The binder covers a largely helical surface on a TonB C-terminal domain-containing protein from Oxalobacteraceae. Positively charged arginines lie among alanines and a leucine there, and a neighboring strand adds an aspartate and an isoleucine.

Target sequence: MSNKMFANKHYLGLVAALLLSGAASAIEVPATPDSRNCKADYPRAALANEEQGTVSMSLLVSAGGEVKDSRINKSSGSRALDNAALRKLAACKFAPGSKDGAPADTWTRVDYAWKID

The starting design is a helical minibinder of 90 residues: MTFEELLDEAEEAFRRGDEIALIDTLDRIDEYLDERDLSAEEYLELAERHGRRAAAAIAAVPGASDQARNYLRVTYKQMMFEAEEARKRR

Co-folded model of the target and the binder:
């Protein structure tokens, strides 16, 4: 019924394990895009062929806000759409992420939806 | 247009700092590869060729913007990754 009823005093081992897990975890805040100018232009042939889809990417953003590395987690189904999004996001301005309150290199996940309206 | 001509165009756009032409040509390289039924070995050869020429172009223009360098690196690194994955899935 209530999450607080796990009786911290009676489960010292469990409380210790939970505290160790929480205490061992660094507080990480991932980077975020810092500009409205993160929209990629539709690749011409992809638009003409009416290709659509969502690409899921991970970007390594430096403490200075630069994209240092990237990988595709899930393809949109189109190499051209995937790479156009990735190239645009690699050029986008980011507010850097942090670890324990200090700017740091962080991985951030971005889903980019290609839709024809 | 051949793959070599597309690489030439991308490198020329990179050298002259024309980021709009560079992005357009990189999109066309991706579409060239999507339109063909390449074997994993054929794709790897094209990806490696692109990567070597991109690295050389980046080194030859040390004043190029970080964005332009990233356009080339992102593209060929993704091609290399895809080629390696295709070989594993045979």
């Amino acid at each position: 019924m209530s999450n607080k009823m796990f009786a911290n005093k009676h489960y010292l081992g469990l409380v210790a394990a939970l505290l160790l897990s929480g205490a061992a975890s660094a507080i990480e805040v991932p980077a975020t895009p810092d500009s409205r100018n993160c929209k990629a232009d539709y690749p011409r042939a992809a638009l003409a062929n009416e290709e659509q889809g969502t690409v899921s990417m991970s970007l390594l953003v430096s403490a200075g806000g630069e994209v240092k590395d990237s990988r595709i987690n899930k393809s949109s189904g189109s190499r051209a759409l995937d790479n156009a999004a990735l190239r645009k996001l690699a050029a986008c301005k980011f507010a850097p992420g942090s670890k324990d309150g200090a700017p740091a290199d962080t991985w951030t996940r971005v889903d980019y939806a290609w839709k024809i309206d | 247009m051949t793959f070599e001509e597309l690489l030439d165009e991308a490198e020329e756009a990179f050298r002259r700092g024309d980021e709009i032409a560079l992005i357009d040509t990189l999109d066309r390289i991706d579409e060239y590869l999507d339109e063909r039924d390449l074997s994993a070995e054929e794709y790897l050869e094209l990806a490696e060729r692109h990567g070597r020429r991109a690295a050389a172009a980046i080194a030859a223009v040390p004043g190029a913007s970080d964005q332009a360098r990233n356009y080339l690196r992102v593209t060929y690194k993704q091609m290399m990754f895809e080629a390696e994955e295709a070989r594993k899935r045979r």

In this design, the binder's helix 2 sets D27 and D30 against target R87, and D34 against target R79. Its helix 3 contributes Y43, while its helix 4 lies across target I72, L86 and A91. All structures and binding outcomes here are predictions from modeled complexes, not measurements.

In which direction does D66L push binding? Downward, the prediction says. Binder D66, in helix 4, sits near the like charge of target E66, and leucine replaces that repulsion with a packing contact. However, the binder shifts: helix 4 gains contacts with target I72 and N83, while helix 2 loses packing against target A45, R79 and A80. Those losses may outweigh the local relief, and the starting design remains the current lead.

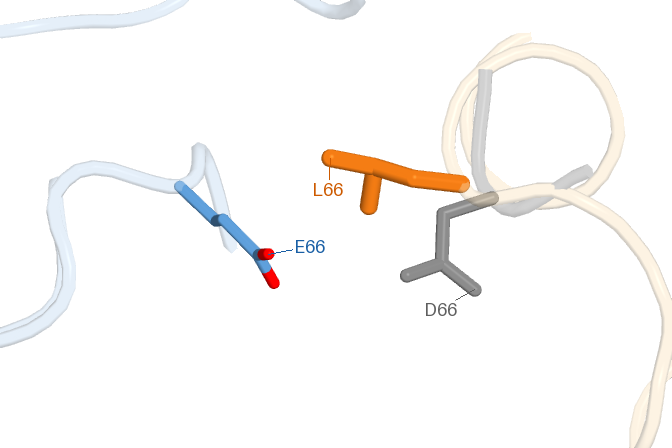
D66L beside target E66, with the old side chain in gray, the new one in orange and the target in blue. Dashes in these pictures mark polar contacts in a single prediction; some don't hold up in repeat predictions, and the text doesn't count them.

Is the variant with T75E and E82Y an improvement or a regression over the current lead? A large predicted regression. In the binder's helix 4, T75 hydrogen-bonds to target R87 and E82 forms a salt bridge with target R79. With both replaced, the binder has no reliable placement on the target. Losing the charge pair is a plausible cause, though the two changes cannot be judged separately.

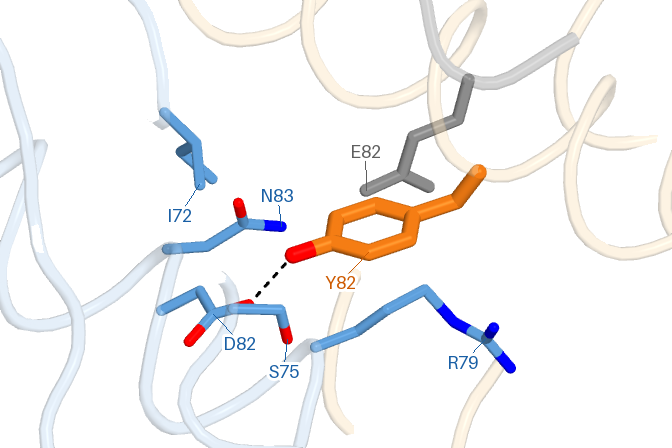
E82Y with target I72, S75, R79, D82 and N83.

Would N70T strengthen the binder's grip on the target? Yes, it is predicted to. The asparagine in helix 4 only grazes target V67 and A90, whereas threonine rests against target A90 and A91. Its methyl group probably suits these small nonpolar side chains better than an amide does. Binder L33 also gains contact with target R79, and this variant becomes the current lead.

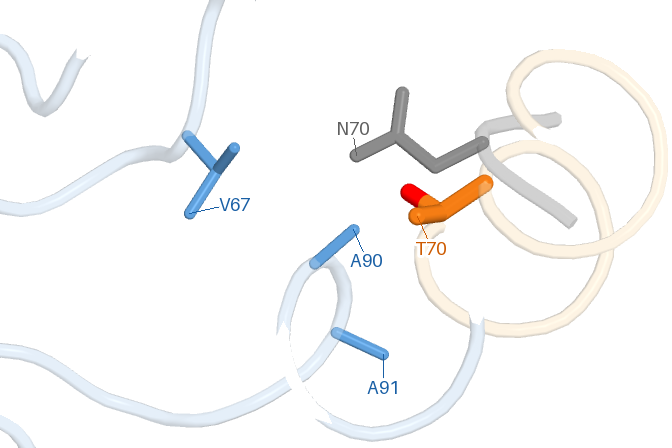
N70T with target V67, A90 and A91.

Does the variant with D30L, Y71F and Q78S still hold onto the target as well as before? No, its modeled hold is far weaker. Binder D30 hydrogen-bonds to target N83 and pairs with the charge of target R87; leucine touches both but can make neither bond. In helix 4, F71 keeps the tyrosine's contact with target A91 but loses R87, and S78 trades packing against target L86 for a hydrogen bond to N83. The binder shifts, and helix 2 loses further contacts. Removing the aspartate may matter most, but it is not tested alone.

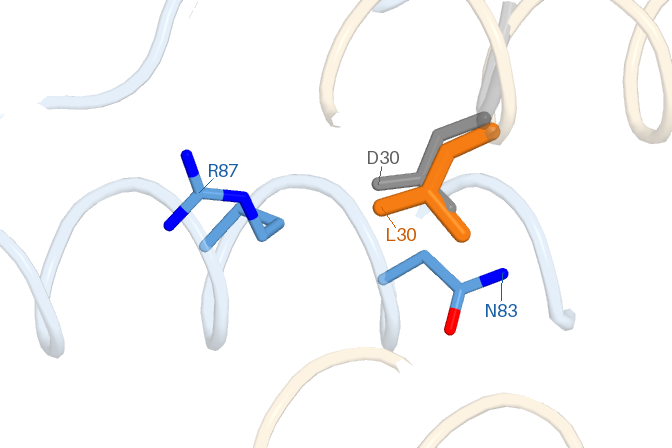
D30L with target N83 and R87, the old binder laid onto the new pose.

What happens to binding when the binder carries Q67E and T75S? It is predicted to improve. In helix 4, E67 settles against target A91, which the glutamine only brushes. S75 gives up the threonine's hydrogen bond to target R87, and binder D34 and Y43 lose some contacts around target R79. With these losses, the contacts do not readily explain the gain. Both changes are carried forward.

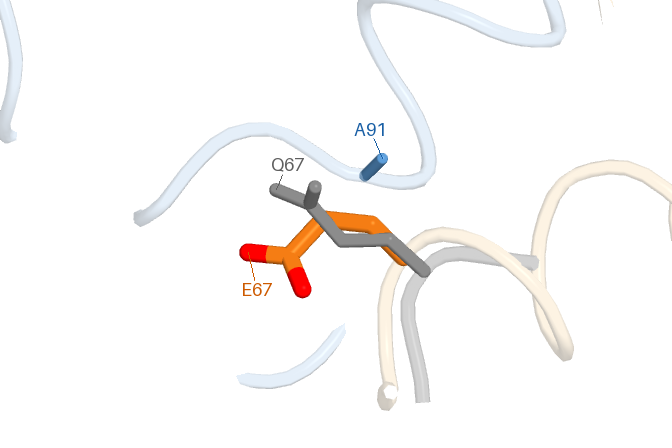
Q67E beside target A91.

If you tried I23V, A57L and Y76A, what outcome would you anticipate? The prediction is an improvement. Binder residue 23, in helix 2, skims target R87 before and after, while residues 57 and 76, in helices 3 and 4, make no lasting target contact. Elsewhere, binder Y43 regains a hydrogen bond to target R79, and binder K77 a salt bridge to target D69. The effect may be indirect, through the way the binder's helices fit together. All three changes join the current lead.

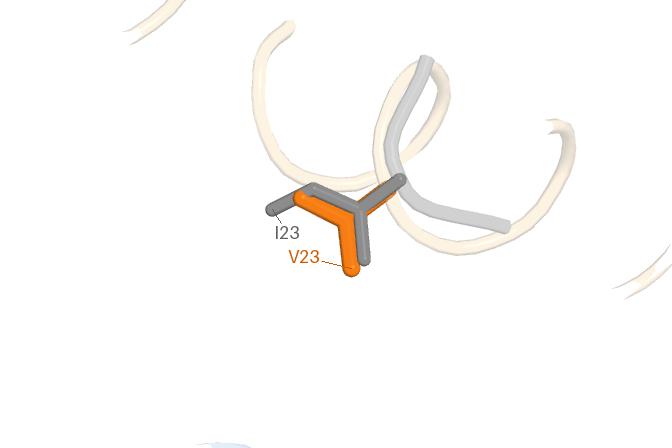
I23V, with no target residue close enough to be drawn.

In which direction does R69K push binding? Nowhere; predicted binding stays about where it is. Neither arginine nor lysine at this helix 4 position engages the target steadily, and the charge is preserved. Binder R28 comes near the like charge of target R44, apparently at little cost. The change is not kept.

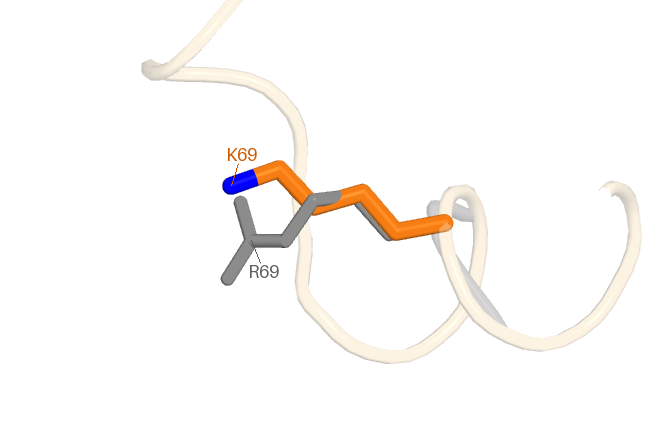
R69K, with no target residue near enough to show.

Is the variant with Y43M, D66S and Y71I an improvement or a regression? Neither; it is predicted to perform on par with the current lead, which stays. Methionine loses the hydrogen bond and most of the contact that binder Y43 makes with target R79. Serine removes the repulsion with target E66, and isoleucine keeps contact with target A91 but not R87. The effects may each be small, or they may cancel.

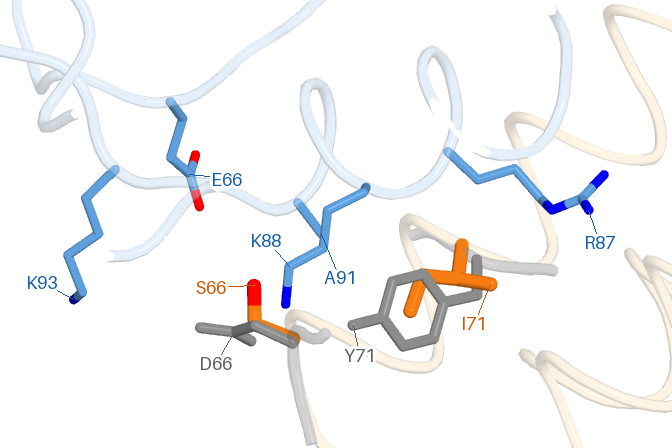
Y71I and D66S with target E66, R87, K88, A91 and K93.

Would D66S alone strengthen the grip? No, computed binding stays roughly level, and the change is set aside. Serine takes away the negative charge near target E66 and makes no steady contact of its own. Since leucine also removes that charge without benefit, the repulsion seems to cost little.

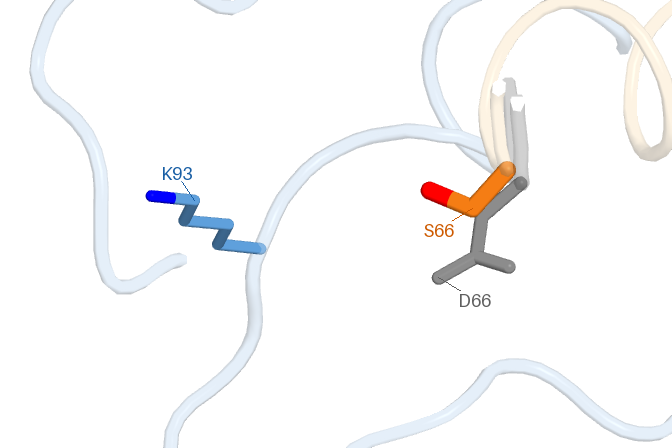
D66S with target K93.

Does the variant with L26Y, L33G and Y71R hold on as well as the current lead? No, it is expected to hold far less well, and no dependable bound arrangement emerges. In the current lead, binder L26 and Y71 both lie against target R87, while binder L33 just reaches target R79. Arginine at 71 could repel target R87, tyrosine at 26 could crowd it, and glycine could loosen helix 2. Their separate shares are unknown.

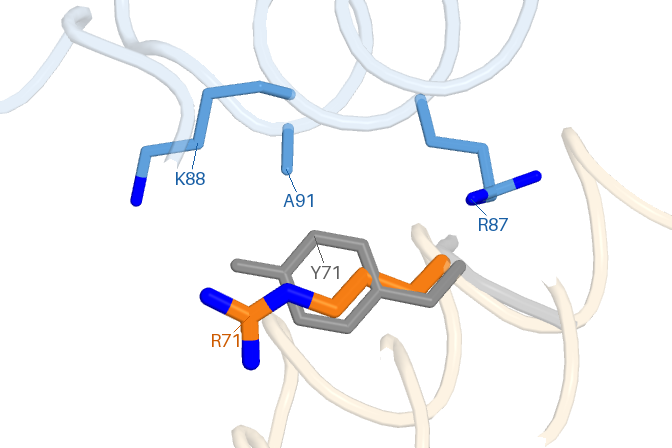
Y71R with target R87, K88 and A91, the variant laid onto the earlier design's pose.

What happens to binding when the binder carries R28Q? It probably stays level, according to the prediction. Although this position is in helix 2, neither side chain keeps up a contact with the target, which may be why removing the charge matters so little. The current lead retains R28.

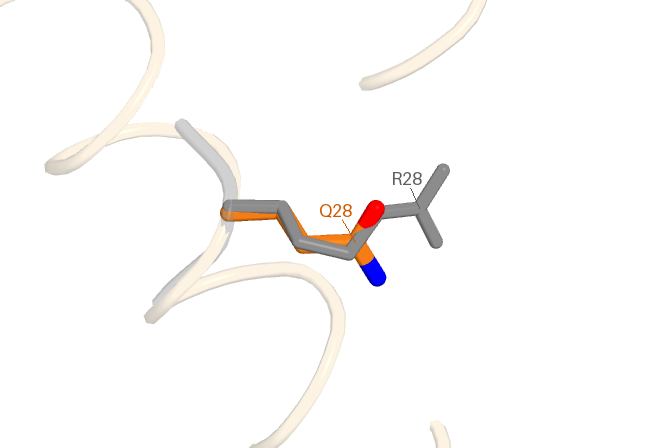
R28Q, with no target residue within drawing range.

If you tried D66E and E82R, what would you anticipate? A decline in predicted binding. Glutamate at binder position 66 leaves a negative charge near target E66. Binder E82 forms a salt bridge with target R79 and a hydrogen bond with target N83; arginine loses both and places a positive charge against that same R79. Binder D34 and Y43 also lose contacts there. The charge reversal is the likelier cause, though it is not isolated.

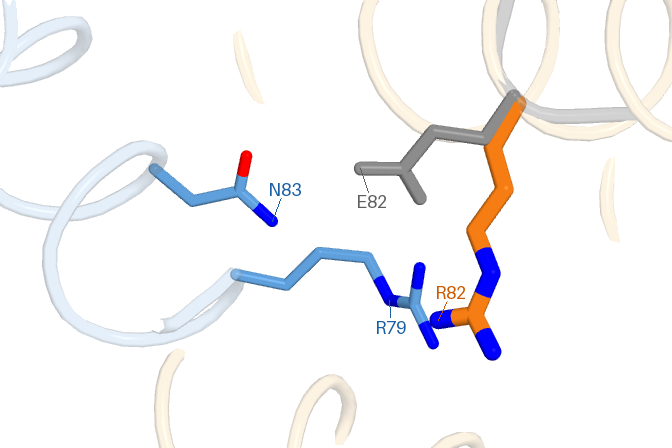
E82R with target R79 and N83.

In which direction do L26D, Y43E and K77R push binding? Steeply downward in the prediction, which leaves the binder's placement uncertain. In the current lead, L26 leans on target R87, Y43 hydrogen-bonds to target R79, and K77 pairs with target D69. Adding acids near arginines might seem attractive, but these replace side chains that supply nonpolar surface and may also support the binder's fold. No single change can be blamed.

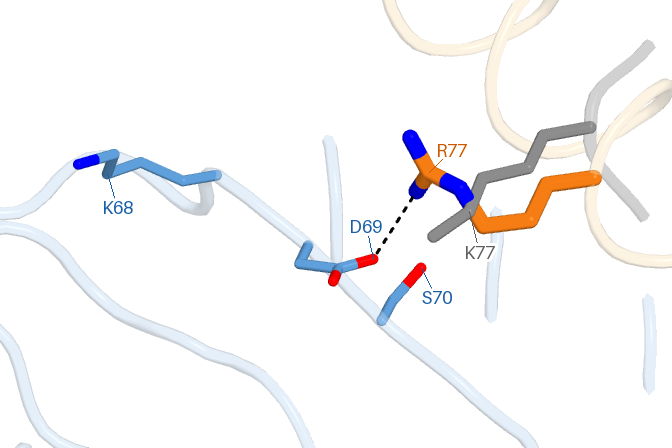
K77R with target K68, D69 and S70.

Is the variant with D24E, L26F and Q78M an improvement or a regression? A large regression, as modeled. In helix 2, E24 loses the aspartate's salt bridge to target R44 despite having the same charge, while F26 still meets target R87. In helix 4, M78 touches target I72 and N83 as well as L86. However, binder D34 loses its packing against target R79, and binder Y43 its hydrogen bond. The added contacts apparently fail to make up for those lost at the arginines.

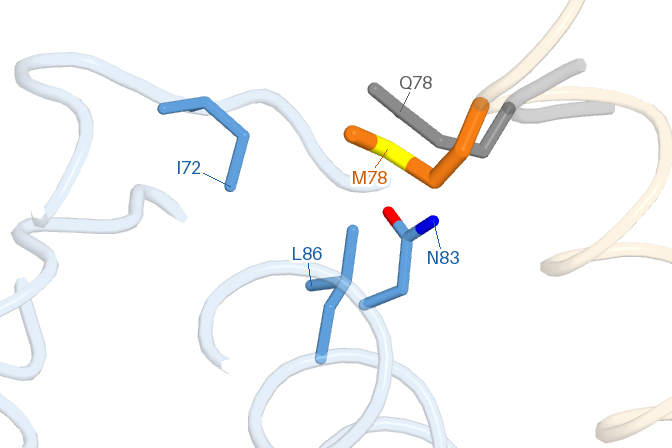
Q78M with target I72, N83 and L86.

Would D30H and V74W strengthen the grip? No, they are predicted to weaken it greatly, leaving no convincing model of the complex. Histidine lacks the negative charge that binder D30 offers target R87. Binder V74 fits against target L86 and R87, where tryptophan may be too bulky. Either change, or both, could disrupt the center of the interface.

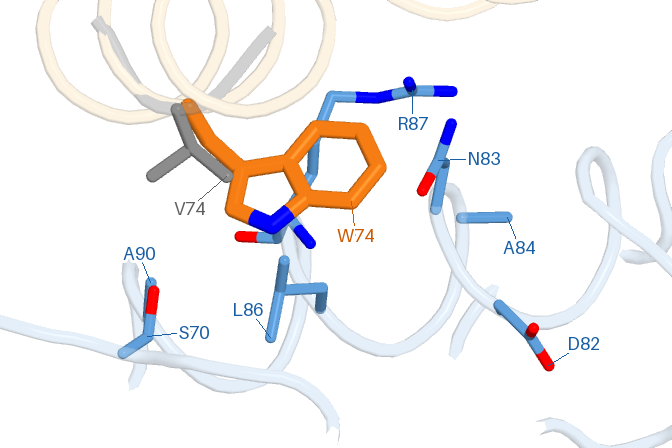
V74W amid target residues including N83, L86, R87 and A90, the variant laid onto the earlier design's pose.

Does the variant with D27F, D30F and V74T hold on as well as before? No, its computed binding is far poorer, and its position on the target is unresolved. The phenylalanines remove both of helix 2's salt bridges to target R87, and threonine puts a hydroxyl where valine meets target L86. Leaving that arginine without its acidic partners is a likely reason, though the changes come together.

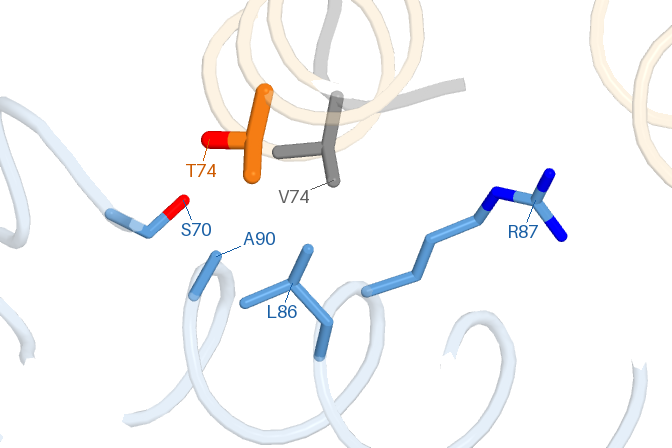
V74T with target S70, L86, R87 and A90.

What happens to binding when the binder carries A56R and D66S? It is expected to stay level. Binder position 56, in helix 3, has no persistent target contact as alanine or arginine, and serine again removes the charge near target E66 without evident benefit. Neither change is kept.

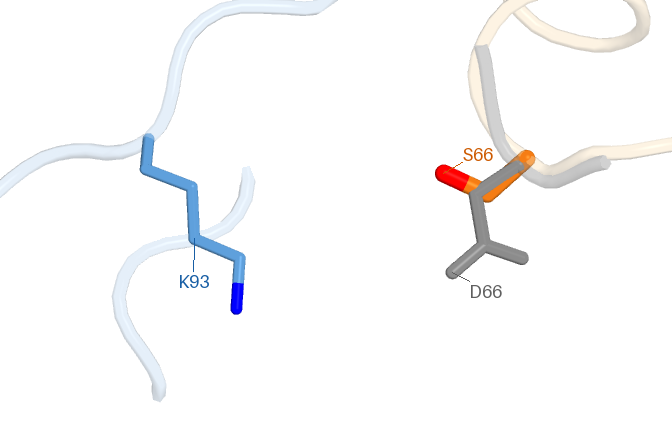
D66S shown with target K93.

The best design overall carries I23V, A57L, Q67E, N70T, T75S and Y76A. It is predicted to bind far better than the starting design, and its interface is modeled with confidence.

Final sequence: MTFEELLDEAEEAFRRGDEIALVDTLDRIDEYLDERDLSAEEYLELAERHGRRAAALIAAVPGASDEARTYLRVSAKQMMFEAEEARKRR

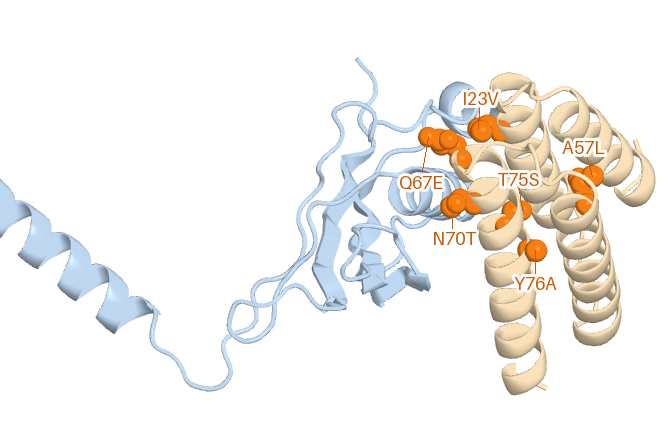
The whole final complex, with the target in pale blue, the binder in pale orange and the side chains that differ from the start as orange spheres.

The predictions favor a binder that meets this target's arginines with well-placed acids: D27 and D30 for target R87, D34 and E82 for target R79, and D24 for target R44. Binder D30 and E82 also hydrogen-bond to target N83, and binder K77 supplies a positive partner for target D69.

Around those charges, the predictions favor modestly sized packing side chains: L26 against target R87, V74 against target L86 and R87, and T70 against target A90 and A91. N70T is the only gain traced to a single change. Binder Y43 and Y71 add contacts, though methionine and isoleucine are tolerated there alongside D66S. Binder positions 28, 56 and 69 accept the changes tried, and removing the charge at 66 brings no predicted gain.

The designs to avoid are those that strip the acids from binder positions 27, 30 or 82, replace L26 with an aromatic or acidic side chain, or make position 74 bulky or polar, although each of these warnings rests on variants with several changes. Extra packing is not favored when it comes at the expense of contacts with the target's arginines.